# Side-chain replacements in a minibinder against a peptidase S24/S26A/S26B/S26C domain-containing protein

The starting design was a 70-residue minibinder docked along the strands of this Pseudomonadota protein. All structures and effects on binding described here came from computation, not experiment.

Target: MPFASAVTYFQEHDLDLNRYLQPHPLSTYFLRMEGNALSSAGICSGDILVVDRSRNAAPGCLIIAELNGELLARRLLFKGKHPLLGTDNPQSPPCPLREDDSFAVWGVVTSVIRKLL

Starting design: SPTYNALVMPRKRSSDGDSRIRPVMPPLEPGRRYVAITESGRRIPVTADANGEFEVDVEGNEPVNIEPAD

Computed backbone of the complex, before any changes:
């Protein structure tokens, strides 16, 4: 069966950006990216990162890392069981976490919002 | 409606220069009373300062949601 109309189709998969961006609204946060460390991942300075704190991070997720008390955006990677934080920049290899680092996943980045005007 | 977070940012926080993040600040009215609600549900009264900002004593980087107190 085809979609009924563009409005009806979007109401079954509603074009409601709040619901689309925030499937878990009580655990979703908006953070602004400053700097260009993640430009190789397609994230520019000034972008808004939509972050879900209820989601478990998997290898390859973009996360907000809480590292030694600081929040920073990174790609979560693993070598065996050992986590590394990367930027997707081929000139900047992923950085392994040291045993004396305090590290937690603060949240998983699920969307990036960029205004062009 | 989207939930704005309000992180307690250290004034002297050192960060990686190219990977700094900042919360998207809610538009608070100076001098107005609000309630900060932690993820555990604790409700903390706060008053917006002259810059529309507030301070709240939470552990680490725990986020809060903000509502008007009334």

Binder R20, R22 and V24 paired backbones with target E34, R32 and F30, while binder I21 rested on a hydrophobic patch. Nearby, binder E39 and P63 met target Y29 and R53. Below, target residues are labelled as such; all others are the binder's. The template, initially the starting design, was the best design at each step.

(1) R20→E and I21→T altered a backbone partner of target E34 and a side chain touching target L31, I64 and L71. Predicted binding was essentially unchanged, and the template stayed. E20 formed a salt bridge with target R74, while T21 hydrogen-bonded to the target L71 backbone but left target I64. Gains and losses may have cancelled.

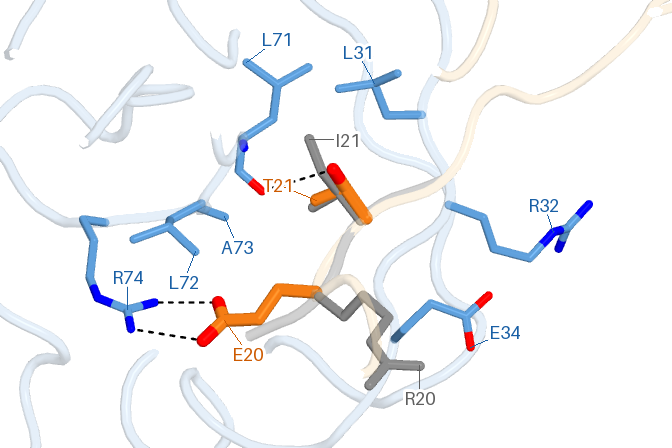
R20→E and I21→T near target L31, E34, L71 and R74, with old side chains gray, new ones orange and target residues blue. Only one of the repeated predictions is pictured each time, with dashes for its possible hydrogen bonds; the text counts only contacts that most of the models share.

(2) N5→E and N61→W replaced a contact with target Y29 and hydrogen bonds to target E66, G69 and W106. The candidate was predicted to bind more weakly. It could not be placed reliably, leaving the cause uncertain.

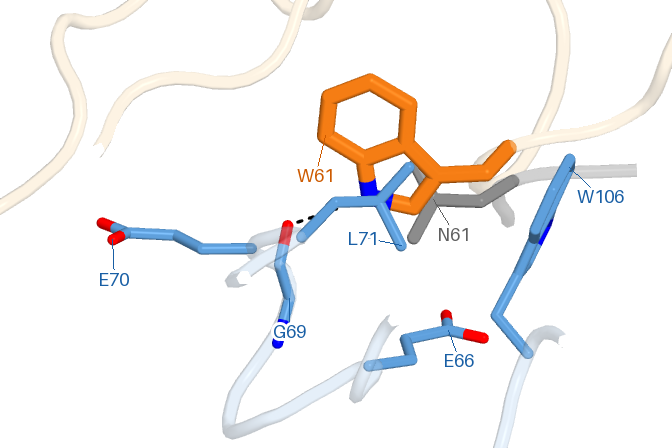
N61→W beside target E66, G69, L71 and W106.

(3) E39→W and P63→A changed two residues touching target Y29 and R53; P63 also reached target W106. The modelled interface improved greatly, and this became the template. W39 only grazed the target, whereas A63 retained contact with target Y29 and R53. Alanine may suit this strand position better than proline, which lacks a backbone NH, but the replacements were not separated.

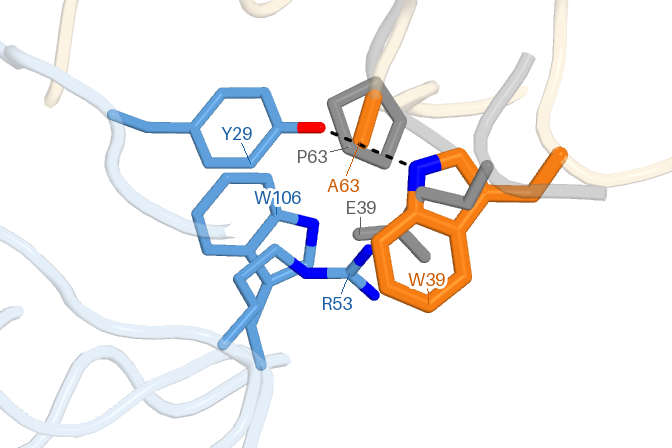
E39→W and P63→A with target Y29, R53 and W106.

(4) S15→T, W39→F and A63→G altered light contacts with target E70 (S15) and target Y29 and R53 (W39), plus A63's firmer contact with that pair. Predicted binding weakened sharply, and no dependable pose emerged. Glycine may have loosened the strand.

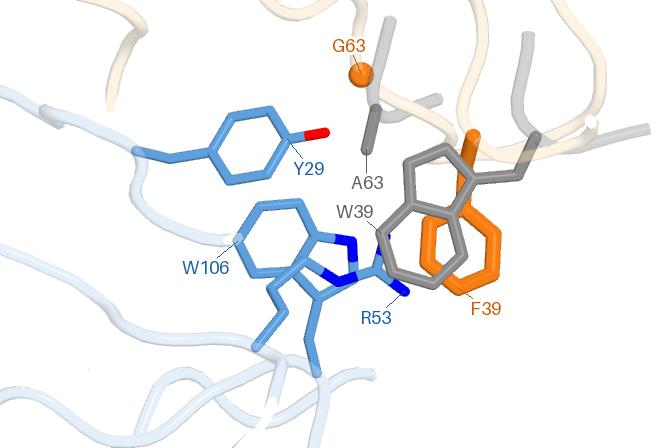
W39→F and A63→G near target Y29, R53 and W106.

(5) R20→N and V24→I replaced residues touching target E34 and target F30, L31 and R32, respectively. Together they were predicted to strengthen binding and were carried forward. N20 kept the backbone pairing with target E34 and added hydrogen bonds to the target L71 and A73 backbones; I24 reached target I48. S19 also bonded to target E70 and L71. The compact asparagine probably let the loop settle closer.

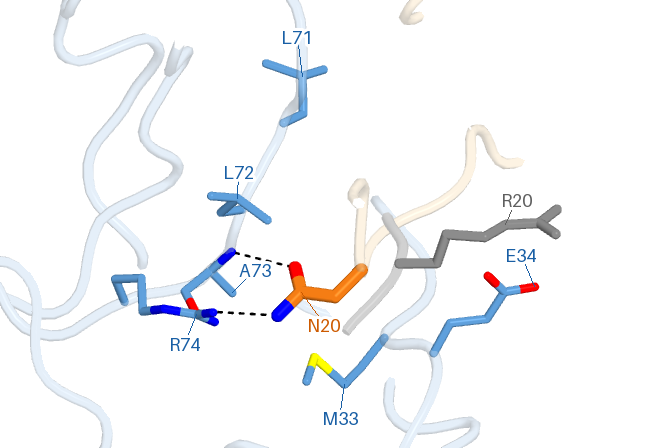
R20→N among target M33, E34, L71, L72 and A73.

(6) N20→W, R22→Y and A63→D replaced that asparagine, a salt bridge to target E34, and a methyl group against target Y29, R53 and W106. The modelled interface deteriorated severely, with no reliable docking. Bulk at 20 or charge at 63 could have been responsible.

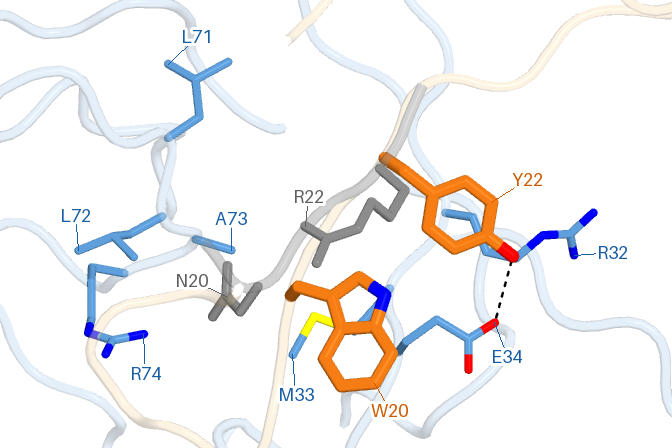
N20→W and R22→Y near target R32, E34 and L72.

(7) R22→H and I24→V changed the salt bridge to target E34 and the side chain reaching target I48. The pair was predicted to diminish binding greatly. H22 offered target E34 a hydrogen bond instead, and V24 fell short of target I48. Both shorter side chains may have contributed.

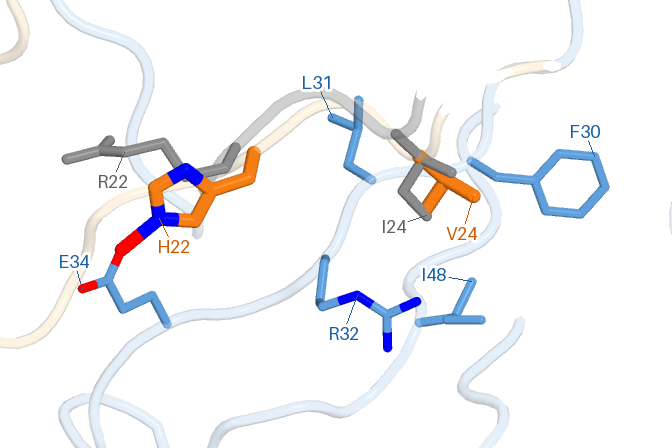
R22→H and I24→V with target F30, R32, E34 and I48.

(8) R13→A and S19→E replaced a faint contact with target E70 and hydrogen bonds to target E70 and L71. The modelled interface deteriorated. A13 made no lasting contact, E19 formed a salt bridge with target R74, and N20 lost its pairing with target L71. The new bridge apparently did not compensate for the rearranged loop.

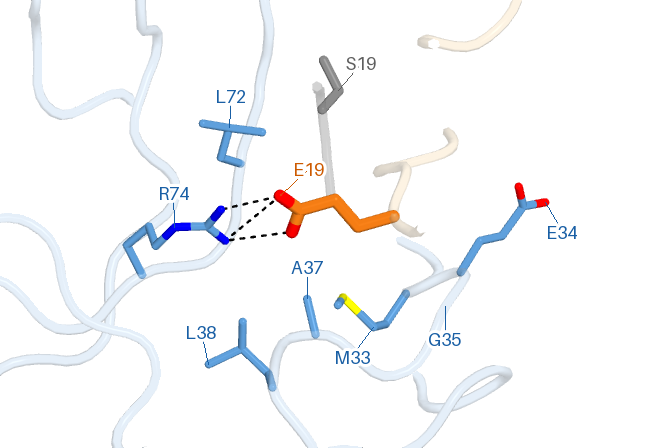
S19→E near target A37 and R74, with the old binder superimposed on the new pose.

(9) W39→K, N61→P and A63→P altered contacts with target S27, Y29 and R53 (W39), target E66, G69 and L71 (N61), and target Y29, R53 and W106 (A63). Much weaker binding was predicted. K39 only brushed the target, P61 kept just target L71, and P63 just target Y29. Lost hydrogen bonds, and lysine's positive charge near target R53, were plausible causes.

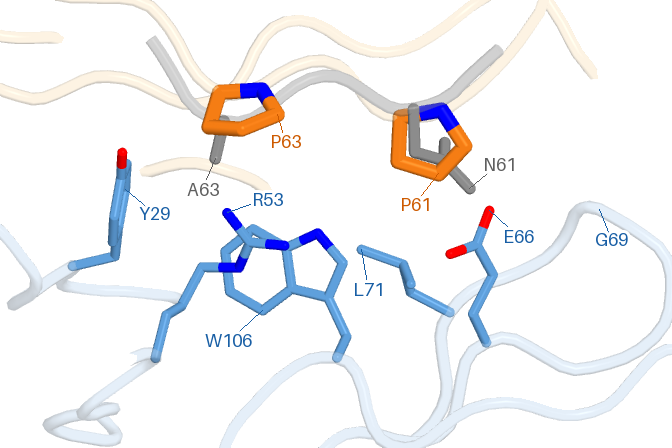
N61→P and A63→P with target Y29, R53, E66 and L71.

(10) I21→Q and N65→M replaced contacts with target L31, M33 and L71 and a hydrogen bond to the target L26 backbone. This candidate was predicted to bind far more weakly and lacked a trustworthy pose. A long polar side chain may suit the hydrophobic patch poorly.

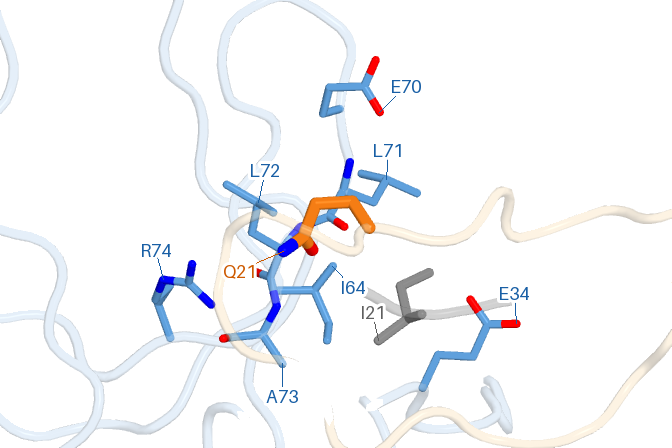
I21→Q near target I64 and L71, with the candidate superimposed on the template's pose.

(11) S19→A and N20→R changed the loop residues bonded to target E70, L71 and A73. They were predicted to weaken binding. A19 merely skimmed the surface, and R20 bonded only to target E34, including a salt bridge. The short polar pair probably anchored the loop better.

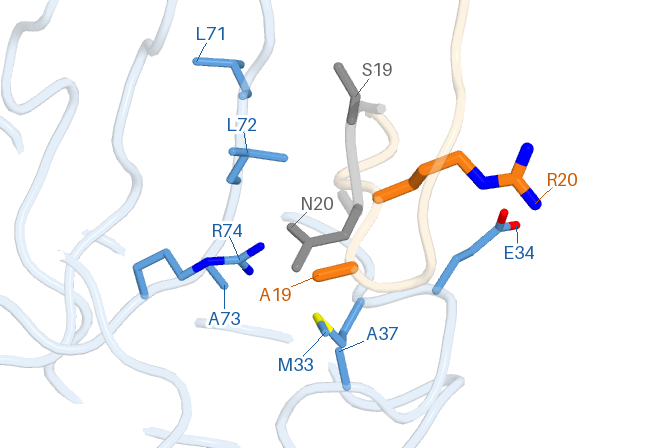
S19→A and N20→R near target E34, L71 and A73.

(12) S19→M and N20→R altered the same loop bonds, while V64→W changed a residue whose backbone bonded to target Y29. Predicted binding fell steeply, and the placement was uncertain. Added bulk may have compounded the loss of the polar pair.

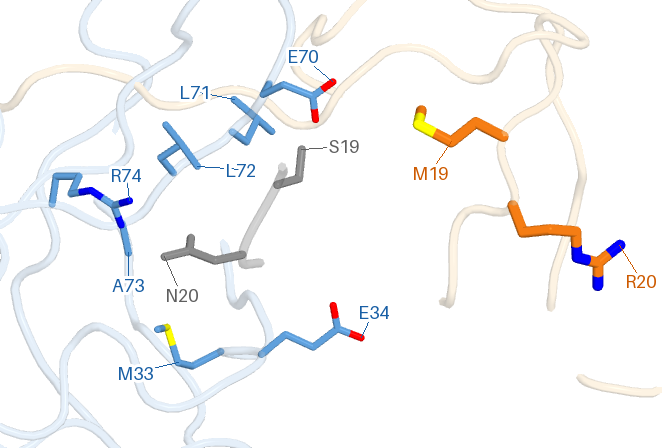
S19→M and N20→R near target E34, E70 and L71, with the candidate superimposed on the template's pose.

(13) A6→Q and S19→A replaced a marginal contact with target Y29 and the serine bonded to target E70 and L71. The modelled interface deteriorated markedly, without a credible pose. Losing the hydroxyl may have mattered, although alanine had been less damaging in candidate 11.

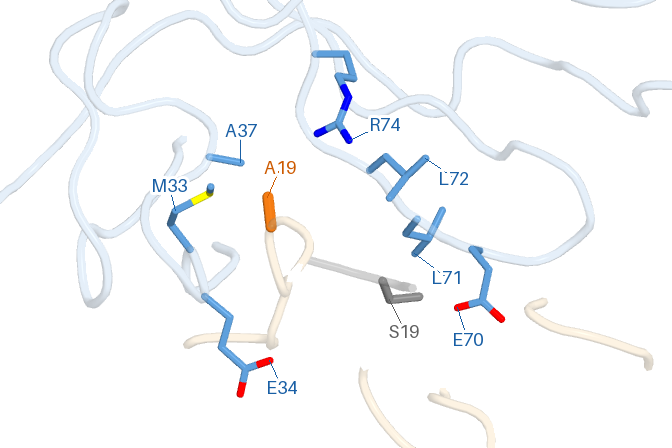
S19→A near target E70 and L71, with the candidate superimposed on the template's pose.

(14) N20→R, I21→V and A63→P altered the bonds to target L71 and A73, the contact with target L31, M33 and L71, and that with target Y29, R53 and W106. The combination was predicted to weaken binding greatly, and docking was unreliable. Restoring the starting residues at 20 and 63 may have undone earlier gains.

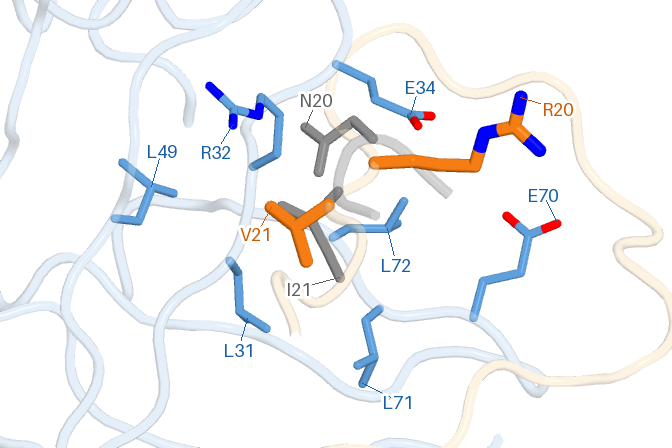
N20→R and I21→V near target L31, E34 and L71.

(15) N20→M and A63→K lengthened side chains lying against target M33, L72 and A73 and target Y29, R53 and W106, respectively. Far weaker binding was predicted, with no well-defined pose. Methionine lacks asparagine's amide, and target R53 may have repelled the lysine.

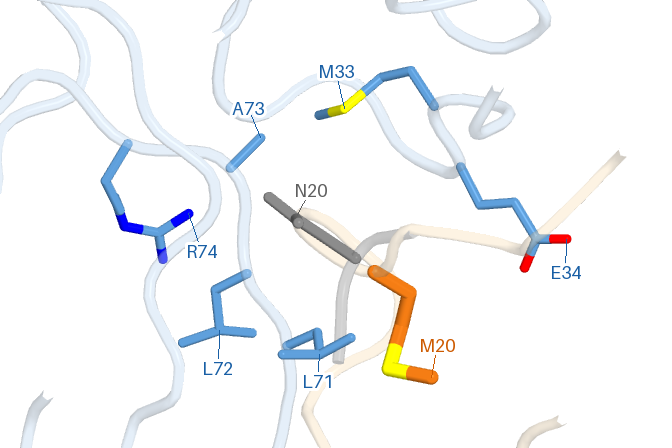
N20→M near target M33, L72 and A73.

(16) I21→V, W39→E and V46→F replaced residues touching target L31, M33 and L71 (I21), target S27, Y29 and R53 (W39), and nothing consistently (V46). The set was predicted to boost binding and became the template. V21 added target I64, E39 regained its salt bridge with target R53, and F46 stayed off the interface. Either new contact may have helped. With tryptophan dispensable, A63 seemed the likelier source of candidate 3's gain.

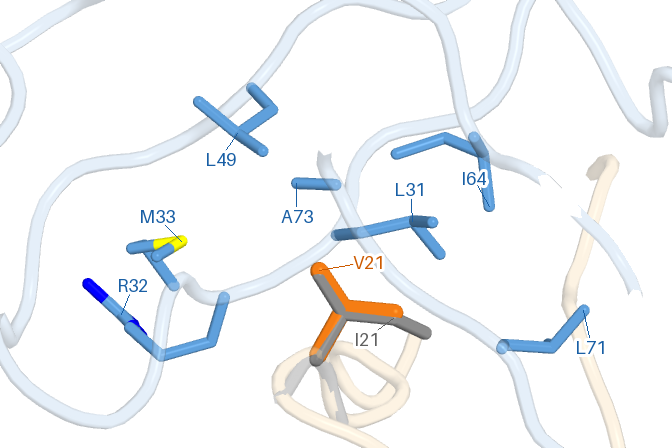
I21→V against target L31, M33, I64 and L71.

(17) A6→Q and N61→F changed a slight contact with target Y29 and hydrogen bonds to target E66 and G69. The modelled interface deteriorated strongly. Q6 remained peripheral, while F61 lay across target E66, G69, E70 and L71 and bonded through its backbone to target W106. This broader contact probably could not replace the amide's bonds.

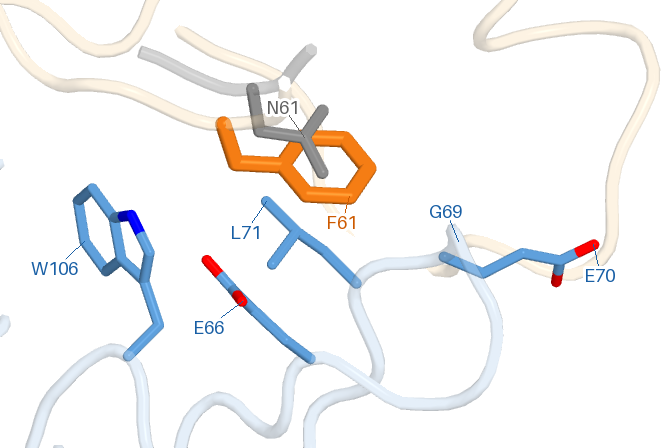
N61→F with target E66, G69, E70, L71 and W106.

(18) L7→R and A63→L replaced contacts with target L31, L71 and W106 and target Y29 and R53, respectively. The candidate was predicted to bind much more weakly. R7 left its hydrophobic site, L63 kept only target Y29, and N5 lost its bonds to the target P25, L26 and T28 backbones. Charge at 7 or bulk at 63 may have shifted the binder.

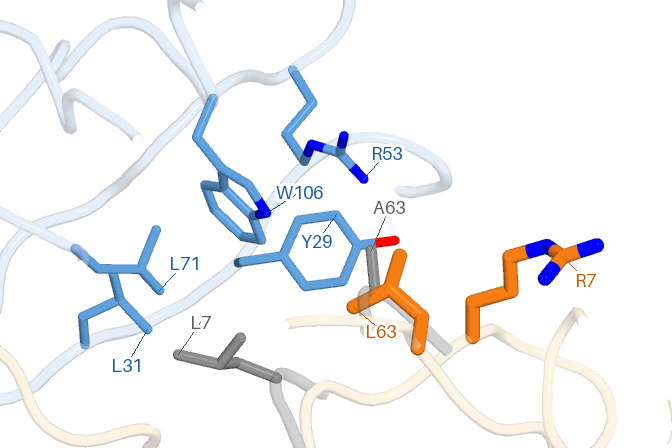
L7→R and A63→L near target Y29, L31, R53 and W106.

(19) L7→F and R22→L altered residues touching target L31, L71 and W106 and target R32 and E34, respectively. A large loss of binding was predicted. Both new residues kept those partners, so their direct contacts did not explain it, although D18 and S19 lost backbone bonds to target E70.

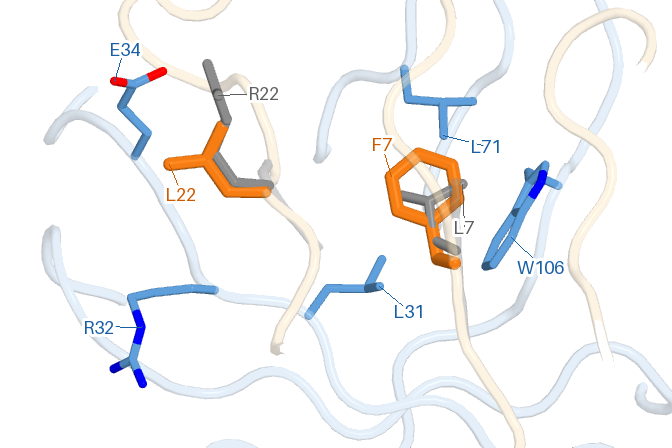
L7→F and R22→L with target L31, R32, E34, L71 and W106.

Candidate 16 was the best overall, with a confidently modelled interface and far stronger predicted binding than the start. It carried R20→N, I21→V, V24→I, V46→F and P63→A.

Final design: SPTYNALVMPRKRSSDGDSNVRPIMPPLEPGRRYVAITESGRRIPFTADANGEFEVDVEGNEAVNIEPAD

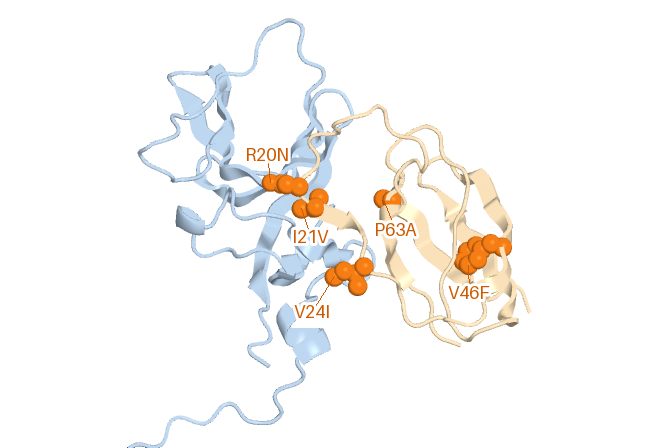
The final complex, with the target pale blue, the binder pale orange and side chains differing from the start as orange spheres.

Since replacements always came in groups, individual preferences remained inferences. The predictions favored backbone pairing with target R32 and E34, supported by short polar S19 and N20 bonding to target E70, L71 and A73. They favored aliphatic L7, V21 and I24 over the hydrophobic surface of target L31, M33, I48, I64 and L71. They also favored arginine at 22 beside target E34, asparagine at 61 for target E66 and G69, and alanine at 63 against target Y29 and R53, with glutamate at 39 as a compatible partner for target R53. They disfavored combinations that put long side chains at 19 or 20, charge at 7, aromatic rings or proline at 61, or any other tested residue in place of A63.